# Shaping a minibinder against a DUF6968 protein

The surface this binder covers has two parts: a stretch of β-sheet and, beside it, a helical face with exposed hydrophobic side chains. It belongs to a DUF6968 domain-containing protein from Acetobacteraceae, and the binder is a 93-residue miniprotein. Nothing here was measured: all structures and effects on binding are computed predictions.

Target sequence: MDERADDVFATRTLEVDGVPCFHLRVFKPMPEDDGAYWRCRYVIEGPLTRHSGSQCGIDGMQALLHAIYILGVEAELSEENLTGRLSWDGQSKHFGFPPGDADPGRAEVIRLAQQSQSK

Starting binder: SYVRIFIMVNQEGIPGLENLEDLKKMSPSEILEFFEEILETEDLTNSQRARLAVAIRILRQFIEKYPELEGKATIEVDGDGLLIVTGPADELQ

Structure prediction before any mutation:
Amino acid sequence: MDERADDVFATRTLEVDGVPCFHLRVFKPMPEDDGAYWRCRYVIEGPLTRHSGSQCGIDGMQALLHAIYILGVEAELSEENLTGRLSWDGQSKHFGFPPGDADPGRAEVIRLAQQSQSK
Amino acid sequence: SYVRIFIMVNQEGIPGLENLEDLKKMSPSEILEFFEEILETEDLTNSQRARLAVAIRILRQFIEKYPELEGKATIEVDGDGLLIVTGPADELQ
């Protein structure tokens, strides 16, 4: 079973050679071990890539962020992408996943916001 | 009063990580070097590479944020390939 509609929290669909058949799904983060940590399950389902797994965190937010992060990495490292066939909304420069804490774009947003505060 | 991070390392048998109990003897930096070596030297599937790369990132962030906990961290491993790194928070300044 590659999908549970009641438990799916968010999805993304990428195109392979223009066909929207590369599906990424995250499920609602759930507490484990009486809330000692949280687990967020995910599924990747494309023509050449079929994986499921989970990520864990101190709370549901962290588990979800870890799961979203690994989905982005798995899409970039997928056979569909390495052979140049993967796209998102018709472009292949990025697939819309956060790049991480060292993202130059995030630093620029913070810098611009700080400049506006000083006048 | 502890800092904990959670790293899902291996649920499919990544080459070189067949015995996760060995990680319990290592410091976070030693584990990081070990993971980096596996990433460079083993013949990994794309999914194995992705999971290991994320594990490396999470571990690097811990080491960078809490350098004072390096020699004081404890390593736990559960049956699902979950690595739990715990450092005593009262050692932070």

At the start, binder strand residues F6, M8 and L82 lay against the target's sheet around Y37 and C56, while the binder's third helix crossed target Y69, I70 and V73. A script chose the mutations, all in the binder. Each mutant was compared with the baseline, the best design up to that point.

## The binder's third helix

N46S/R57Y changed an asparagine that hydrogen-bonded to the backbone of target L77 and an arginine that lay against target Y69 and hydrogen-bonded to it. Predicted affinity held steady, so the baseline stayed. Serine kept the backbone bond, while tyrosine touched target Y69, G105 and V109, perhaps making up in packing for the lost hydrogen bond.

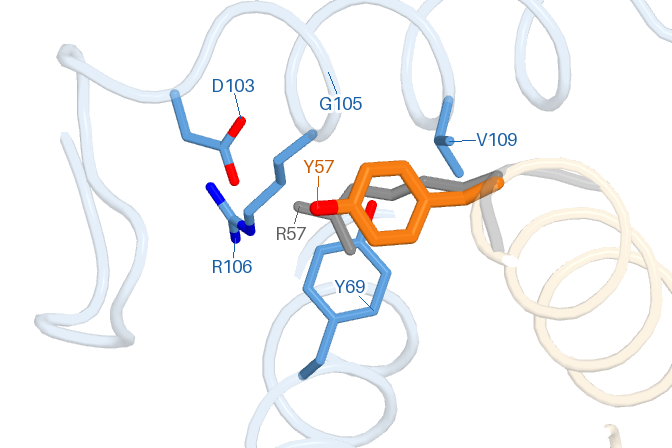
R57Y near target Y69, G105 and V109, with the old side chain gray, the new one orange and target residues blue. In every panel, a dashed line is a polar contact in that particular model; the description keeps to bonds found in a majority of the models.

N46E/A50K/Q61K altered the same asparagine, an alanine grazing target I70, V73, E74 and L77, and a glutamine skimming target D101. Predicted affinity fell steeply, and the mutant could not be placed reliably on the target. A long, charged lysine may not fit the largely hydrophobic spot facing binder position 50.

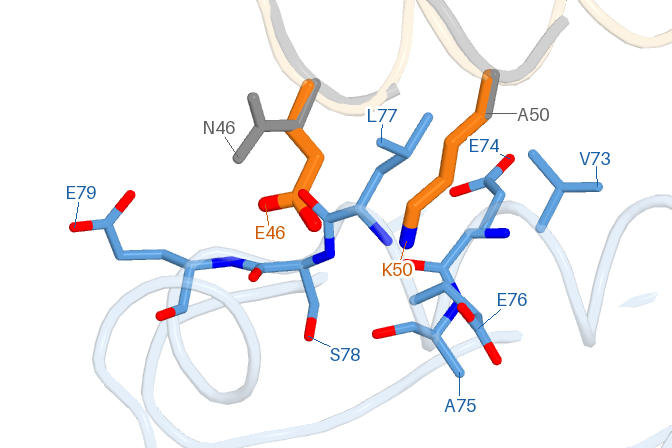
A50K and N46E overlaid on the baseline pose, near target V73, E74 and L77.

A50K/R51Y/R57Q combined that lysine with replacements for the arginines resting on target I70 and Y69, respectively. This mutant was predicted to bind more weakly, and its position was again uncertain. Both unplaced mutants carried A50K, which made it a suspect, though it was never tried alone.

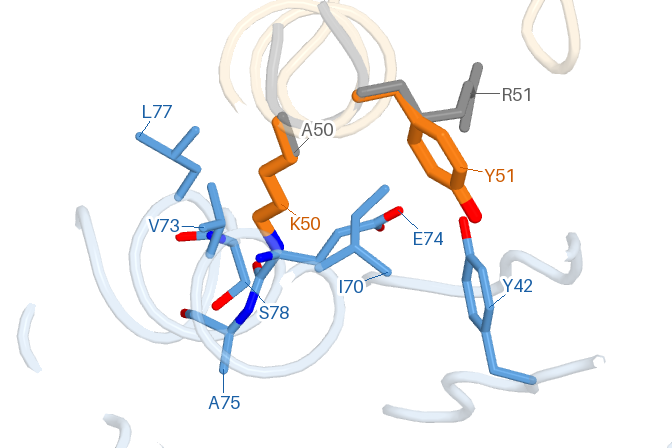
R51Y and A50K overlaid on the baseline pose, near target I70, V73 and E74.

In Q11E/S47E/R51Y, the binder's loop residue Q11 had hardly reached target R39 and S54, S47 had touched target H51 and hydrogen-bonded to E74, and R51 had leaned on target I70. Predicted affinity rose sharply, and this became the baseline. Binder E11 made no lasting contact, E47 kept only target H51, and Y51 lay on target I70. Binder A50 also settled on that isoleucine, and binder L39 and A53 on target V109. An aromatic ring plausibly suits I70 better than a charged arginine does, but the mutations shared the credit.

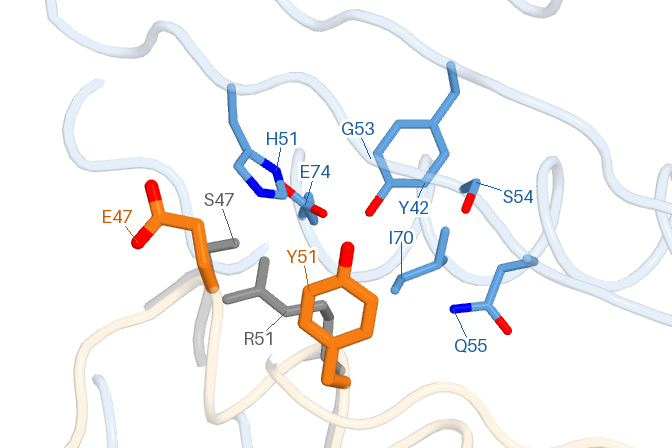
R51Y and S47E near target H51, I70 and E74, with the old binder overlaid on the new pose.

## The sheet and the neighbouring helix

M8P/A53L replaced a strand methionine lying on target Q55 and C56 and a helix alanine touching target V109. The result was a large fall in predicted affinity. Proline kept the methionine's partners, but leucine only brushed the helical face, and binder L39 left target V109 and L112. Proline lacks a backbone NH and may have strained the strand.

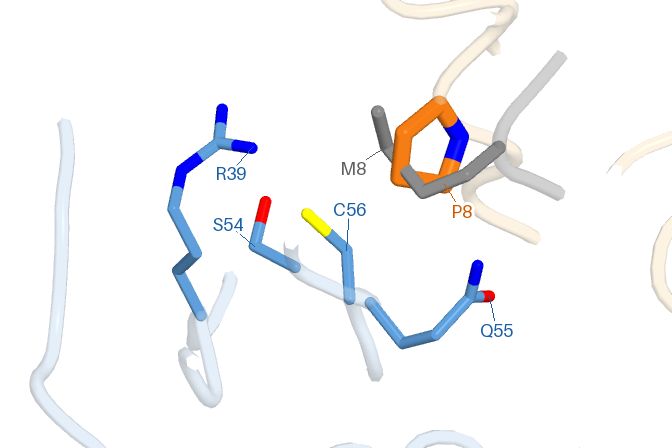
M8P beside target Q55 and C56.

M8S/E47S/R57Q changed that methionine along with the residues resting on target H51 and Y69. The mutant was predicted to bind far more weakly, and the binder shifted. Its S47 regained the bond to target E74, but its S8 scarcely reached the sheet and its Q57 had no stable partner. Lost packing at both places probably outweighed the recovered bond.

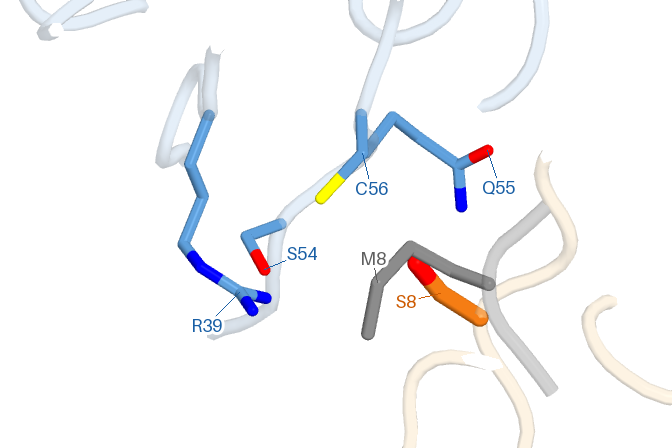
M8S near target S54, Q55 and C56.

E47N/L82W paired a change opposite target H51 with one at the third-strand leucine covering target Y37 and C56. Predicted affinity fell a long way. Both new side chains kept those partners, yet binder M8 lost target C56 and binder L39 lost target V109. The bulky tryptophan may have displaced neighbouring contacts.

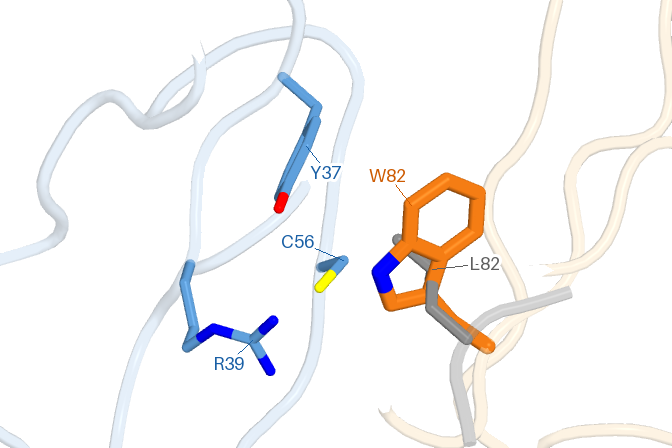
L82W beside target Y37, R39 and C56.

Y51R/A53K/R60K altered binder residues that had rested on target I70, touched V109 and grazed G105, respectively. Much weaker binding was predicted. The restored arginine still met target I70, binder K53 lay on target V73, and binder K60 held no contact. Putting charges against hydrophobic side chains was a likely cost, since it hinders their hydration.

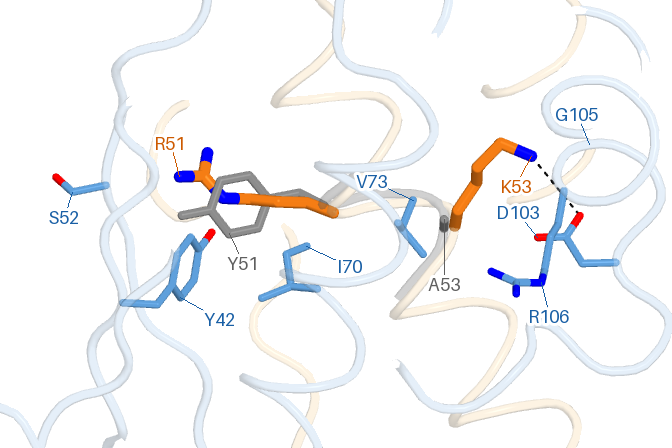
Y51R and A53K near target Y42, I70 and V73.

## The second helix and target L112

L39G/D80Q removed a second-helix leucine that sat on target V109 and L112 and changed a loop aspartate by then barely reaching target R39. Predicted affinity was essentially unchanged, and the baseline stood. Neither new residue held a contact, but binder Y51 gained a hydrogen bond to the backbone of target S54, and binder R57 one to target Y69. These may have offset the missing leucine.

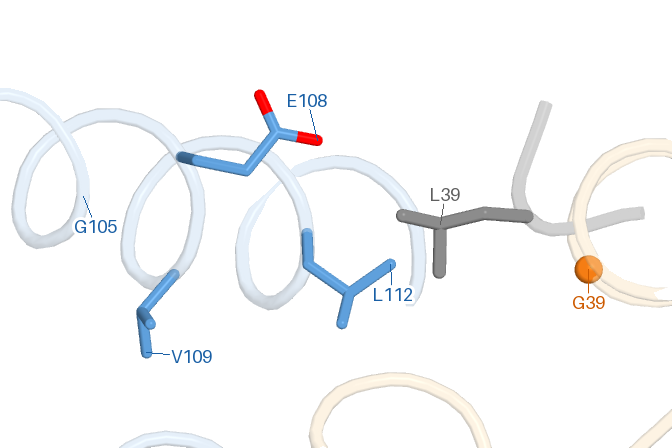
L39G opposite target V109 and L112.

L39A/I58V shortened the same leucine and a third-helix isoleucine lying on target H66. Here predicted affinity fell. Alanine lost its hold on the target, while valine still touched the histidine. Since glycine had been tolerated at binder position 39, the shorter valine may have mattered, though the contacts did not settle this.

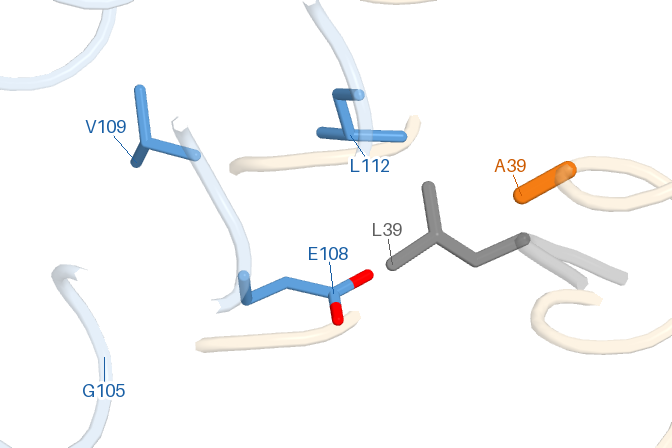
L39A opposite target V109 and L112.

## Along the target's helical face

E47H/Y51L/V54W changed the binder residues facing target H51, I70 and the Y69–I70 pair, respectively. This combination was predicted to bind much more weakly. Tryptophan added contact with target H66 and a hydrogen bond to Q55, and histidine bonded to target E74. However, leucine barely reached target I70, and binder L39 and R49 lost packing on the target. The large indole may have propped the surfaces apart.

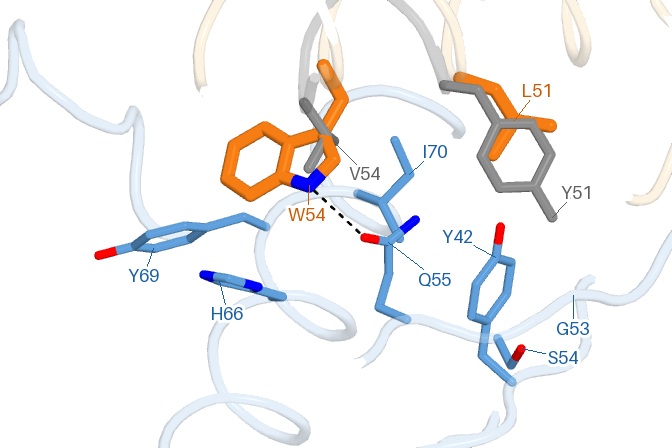
V54W and Y51L near target Q55, H66, Y69 and I70.

N46V/R49Y replaced the asparagine bonded to the backbone of target L77 and an arginine lying across target V109 and A113. Predicted affinity stayed level, and neither mutation was kept. Valine gave up the bond but touched target H51, E74 and L77, while tyrosine added L77 to the arginine's partners. Extra packing apparently balanced the polar loss.

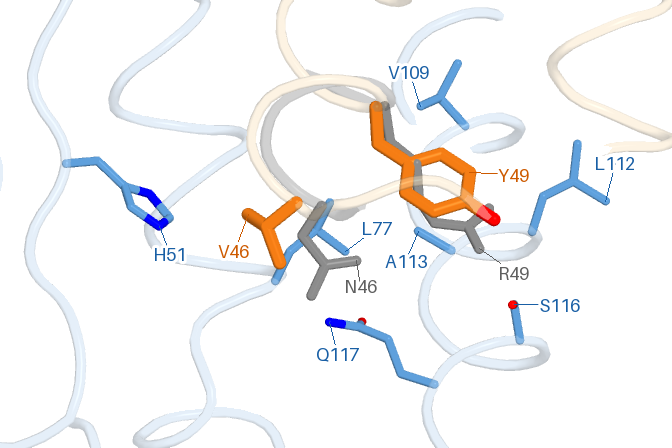
R49Y and N46V near target H51, L77, V109 and A113.

I58P/L82I altered the isoleucine on target H66 and the leucine on target Y37 and C56. Predicted affinity fell heavily. Proline hardly touched the histidine, and although binder I82 kept its partners, binder M8 came off target Q55 and C56. Proline may have distorted the helix, and isoleucine's branching may have fitted poorly against the sheet.

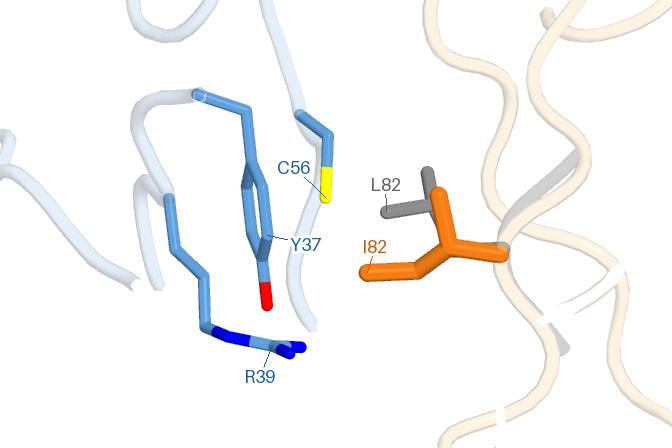
L82I beside target Y37, R39 and C56.

R49K/A53I changed the arginine on target V109 and A113 and the alanine on target V109. The mutant was predicted to bind more tightly and became the baseline. Isoleucine spanned target V73, V109 and L112, lysine moved to target S116, and binder E40 gained a hydrogen bond to target Q115. Filling the space between the target's helices probably helped. Leucine had not packed there alongside M8P, so shape or context seemed to matter.

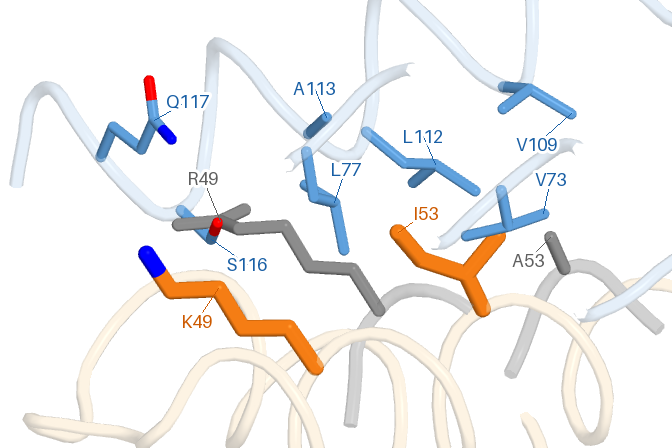
R49K and A53I near target V73, V109, L112 and S116.

## Toward the target's C-terminal end

L39I/E47P replaced a leucine now touching target L112 and S116 and a glutamate only skimming target H51 and S52. Predicted affinity rose, and both mutations entered the baseline. Isoleucine kept target L112, and proline sat on target H51. Binder E40 formed a salt bridge with target R111, while binder K49 bonded to the backbone of target L112. Proline is often comfortable in a helix's first turn, and here it also removed a negative charge near target E74, which may have helped.

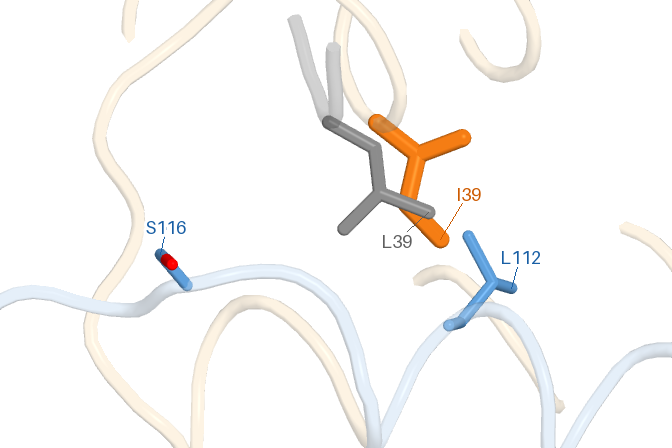
L39I near target L112 and S116.

E40Q/P47Y/K49V changed that proline and two charged residues. Binder E40 had engaged target R111 and Q115, despite lying near the like-charged E108. Binder K49 had rested on target L77 and L112, bonding to Q115 and the L112 backbone. Weaker binding was predicted. Glutamine touched target L112, tyrosine met target H51 and E74, and valine met target L77 and A113. This packing seemingly could not replace the lost salt bridge and hydrogen bonds.

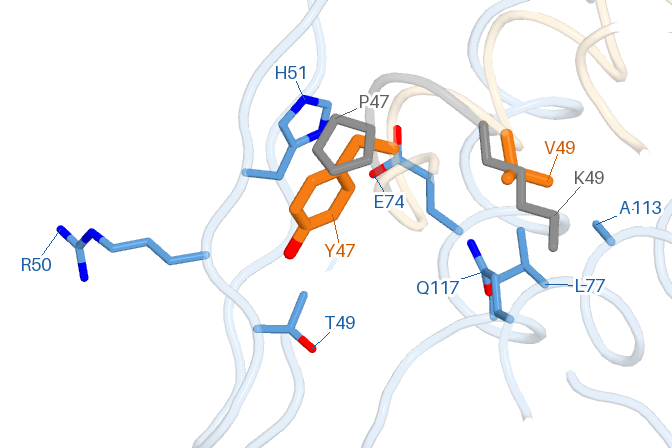
K49V and P47Y near target H51, E74, L77 and A113.

E40F/L82R exchanged the same glutamate and the leucine covering target Y37 and C56. Predicted affinity fell drastically, and the binder moved. Phenylalanine lay on target L112 and Q115, without the salt bridge. Arginine hydrogen-bonded to target Y37 but sat close to target R39, and binder F6 lost much of its sheet contact. Repulsion between the arginines may have contributed.

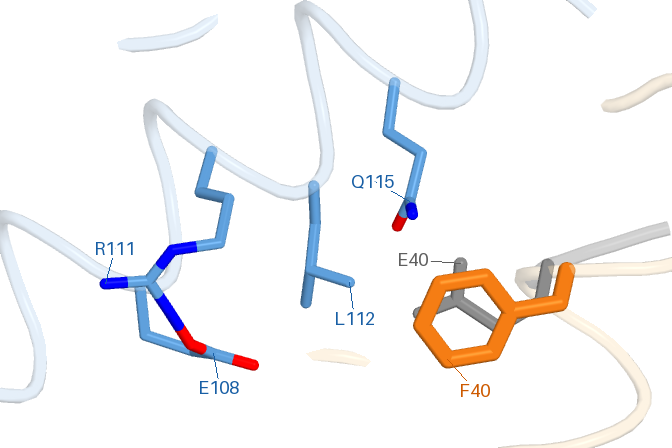
E40F near target E108, R111, L112 and Q115.

E40P/L82F altered those two binder residues again, the partners of target R111 and Q115 and of Y37 and C56. This mutant was predicted to bind more weakly. Proline only brushed the target's tail. Phenylalanine kept the leucine's partners, but binder M8 lost target C56, as it had with tryptophan and isoleucine at position 82. Both the missing salt bridge and disturbed sheet packing were plausible causes.

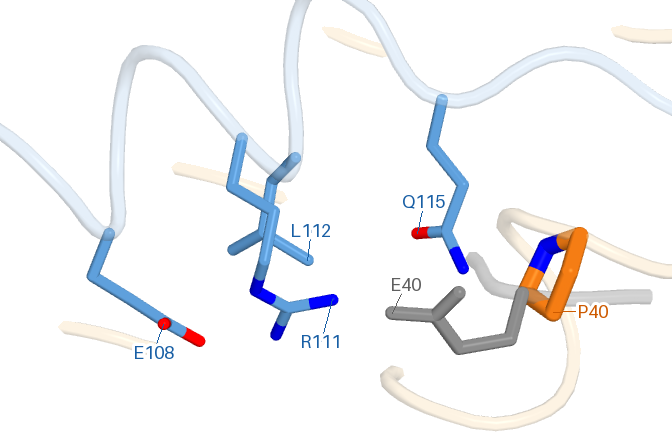
E40P near target R111, L112 and Q115.

## What the target wants

The best design carried Q11E/L39I/S47P/R49K/R51Y/A53I. It had a confidently modelled interface and was predicted to bind far more tightly than the starting binder.

Final binder: SYVRIFIMVNEEGIPGLENLEDLKKMSPSEILEFFEEIIETEDLTNPQKAYLIVAIRILRQFIEKYPELEGKATIEVDGDGLLIVTGPADELQ

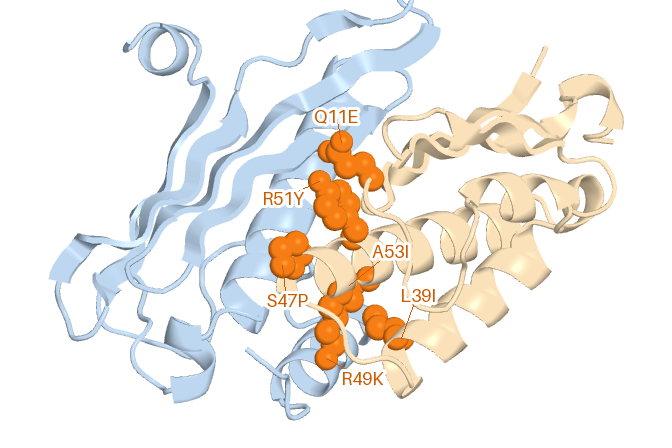
The final complex, with the target pale blue, the binder pale orange and side chains that differ from the start as orange spheres.

Because mutations always came in groups, preferences at single positions remained inferences. On the target's sheet, the predictions favored keeping binder F6, M8 and L82 as a hydrophobic cover around Y37 and C56. Every mutant that changed M8 or L82 lost predicted affinity.

On the helical face, they favored a small A50 and an aromatic Y51 over target I70, a compact V54 beside it, I53 against target V73 and L112, and I58 on target H66. Binder P47 suited target H51. At the rim, the favored design used long polar side chains: E40 for target R111 and Q115, K49 for target Q115 and the L112 backbone, and R57 for target Y69 and D103. Binder positions 39 and 46 appeared more forgiving.

The predictions argued against positive charge at binder positions 50, 51, 53 and 82, tryptophan at 54 or 82, proline at 8, 40 or 58, and giving up the glutamate that paired with target R111.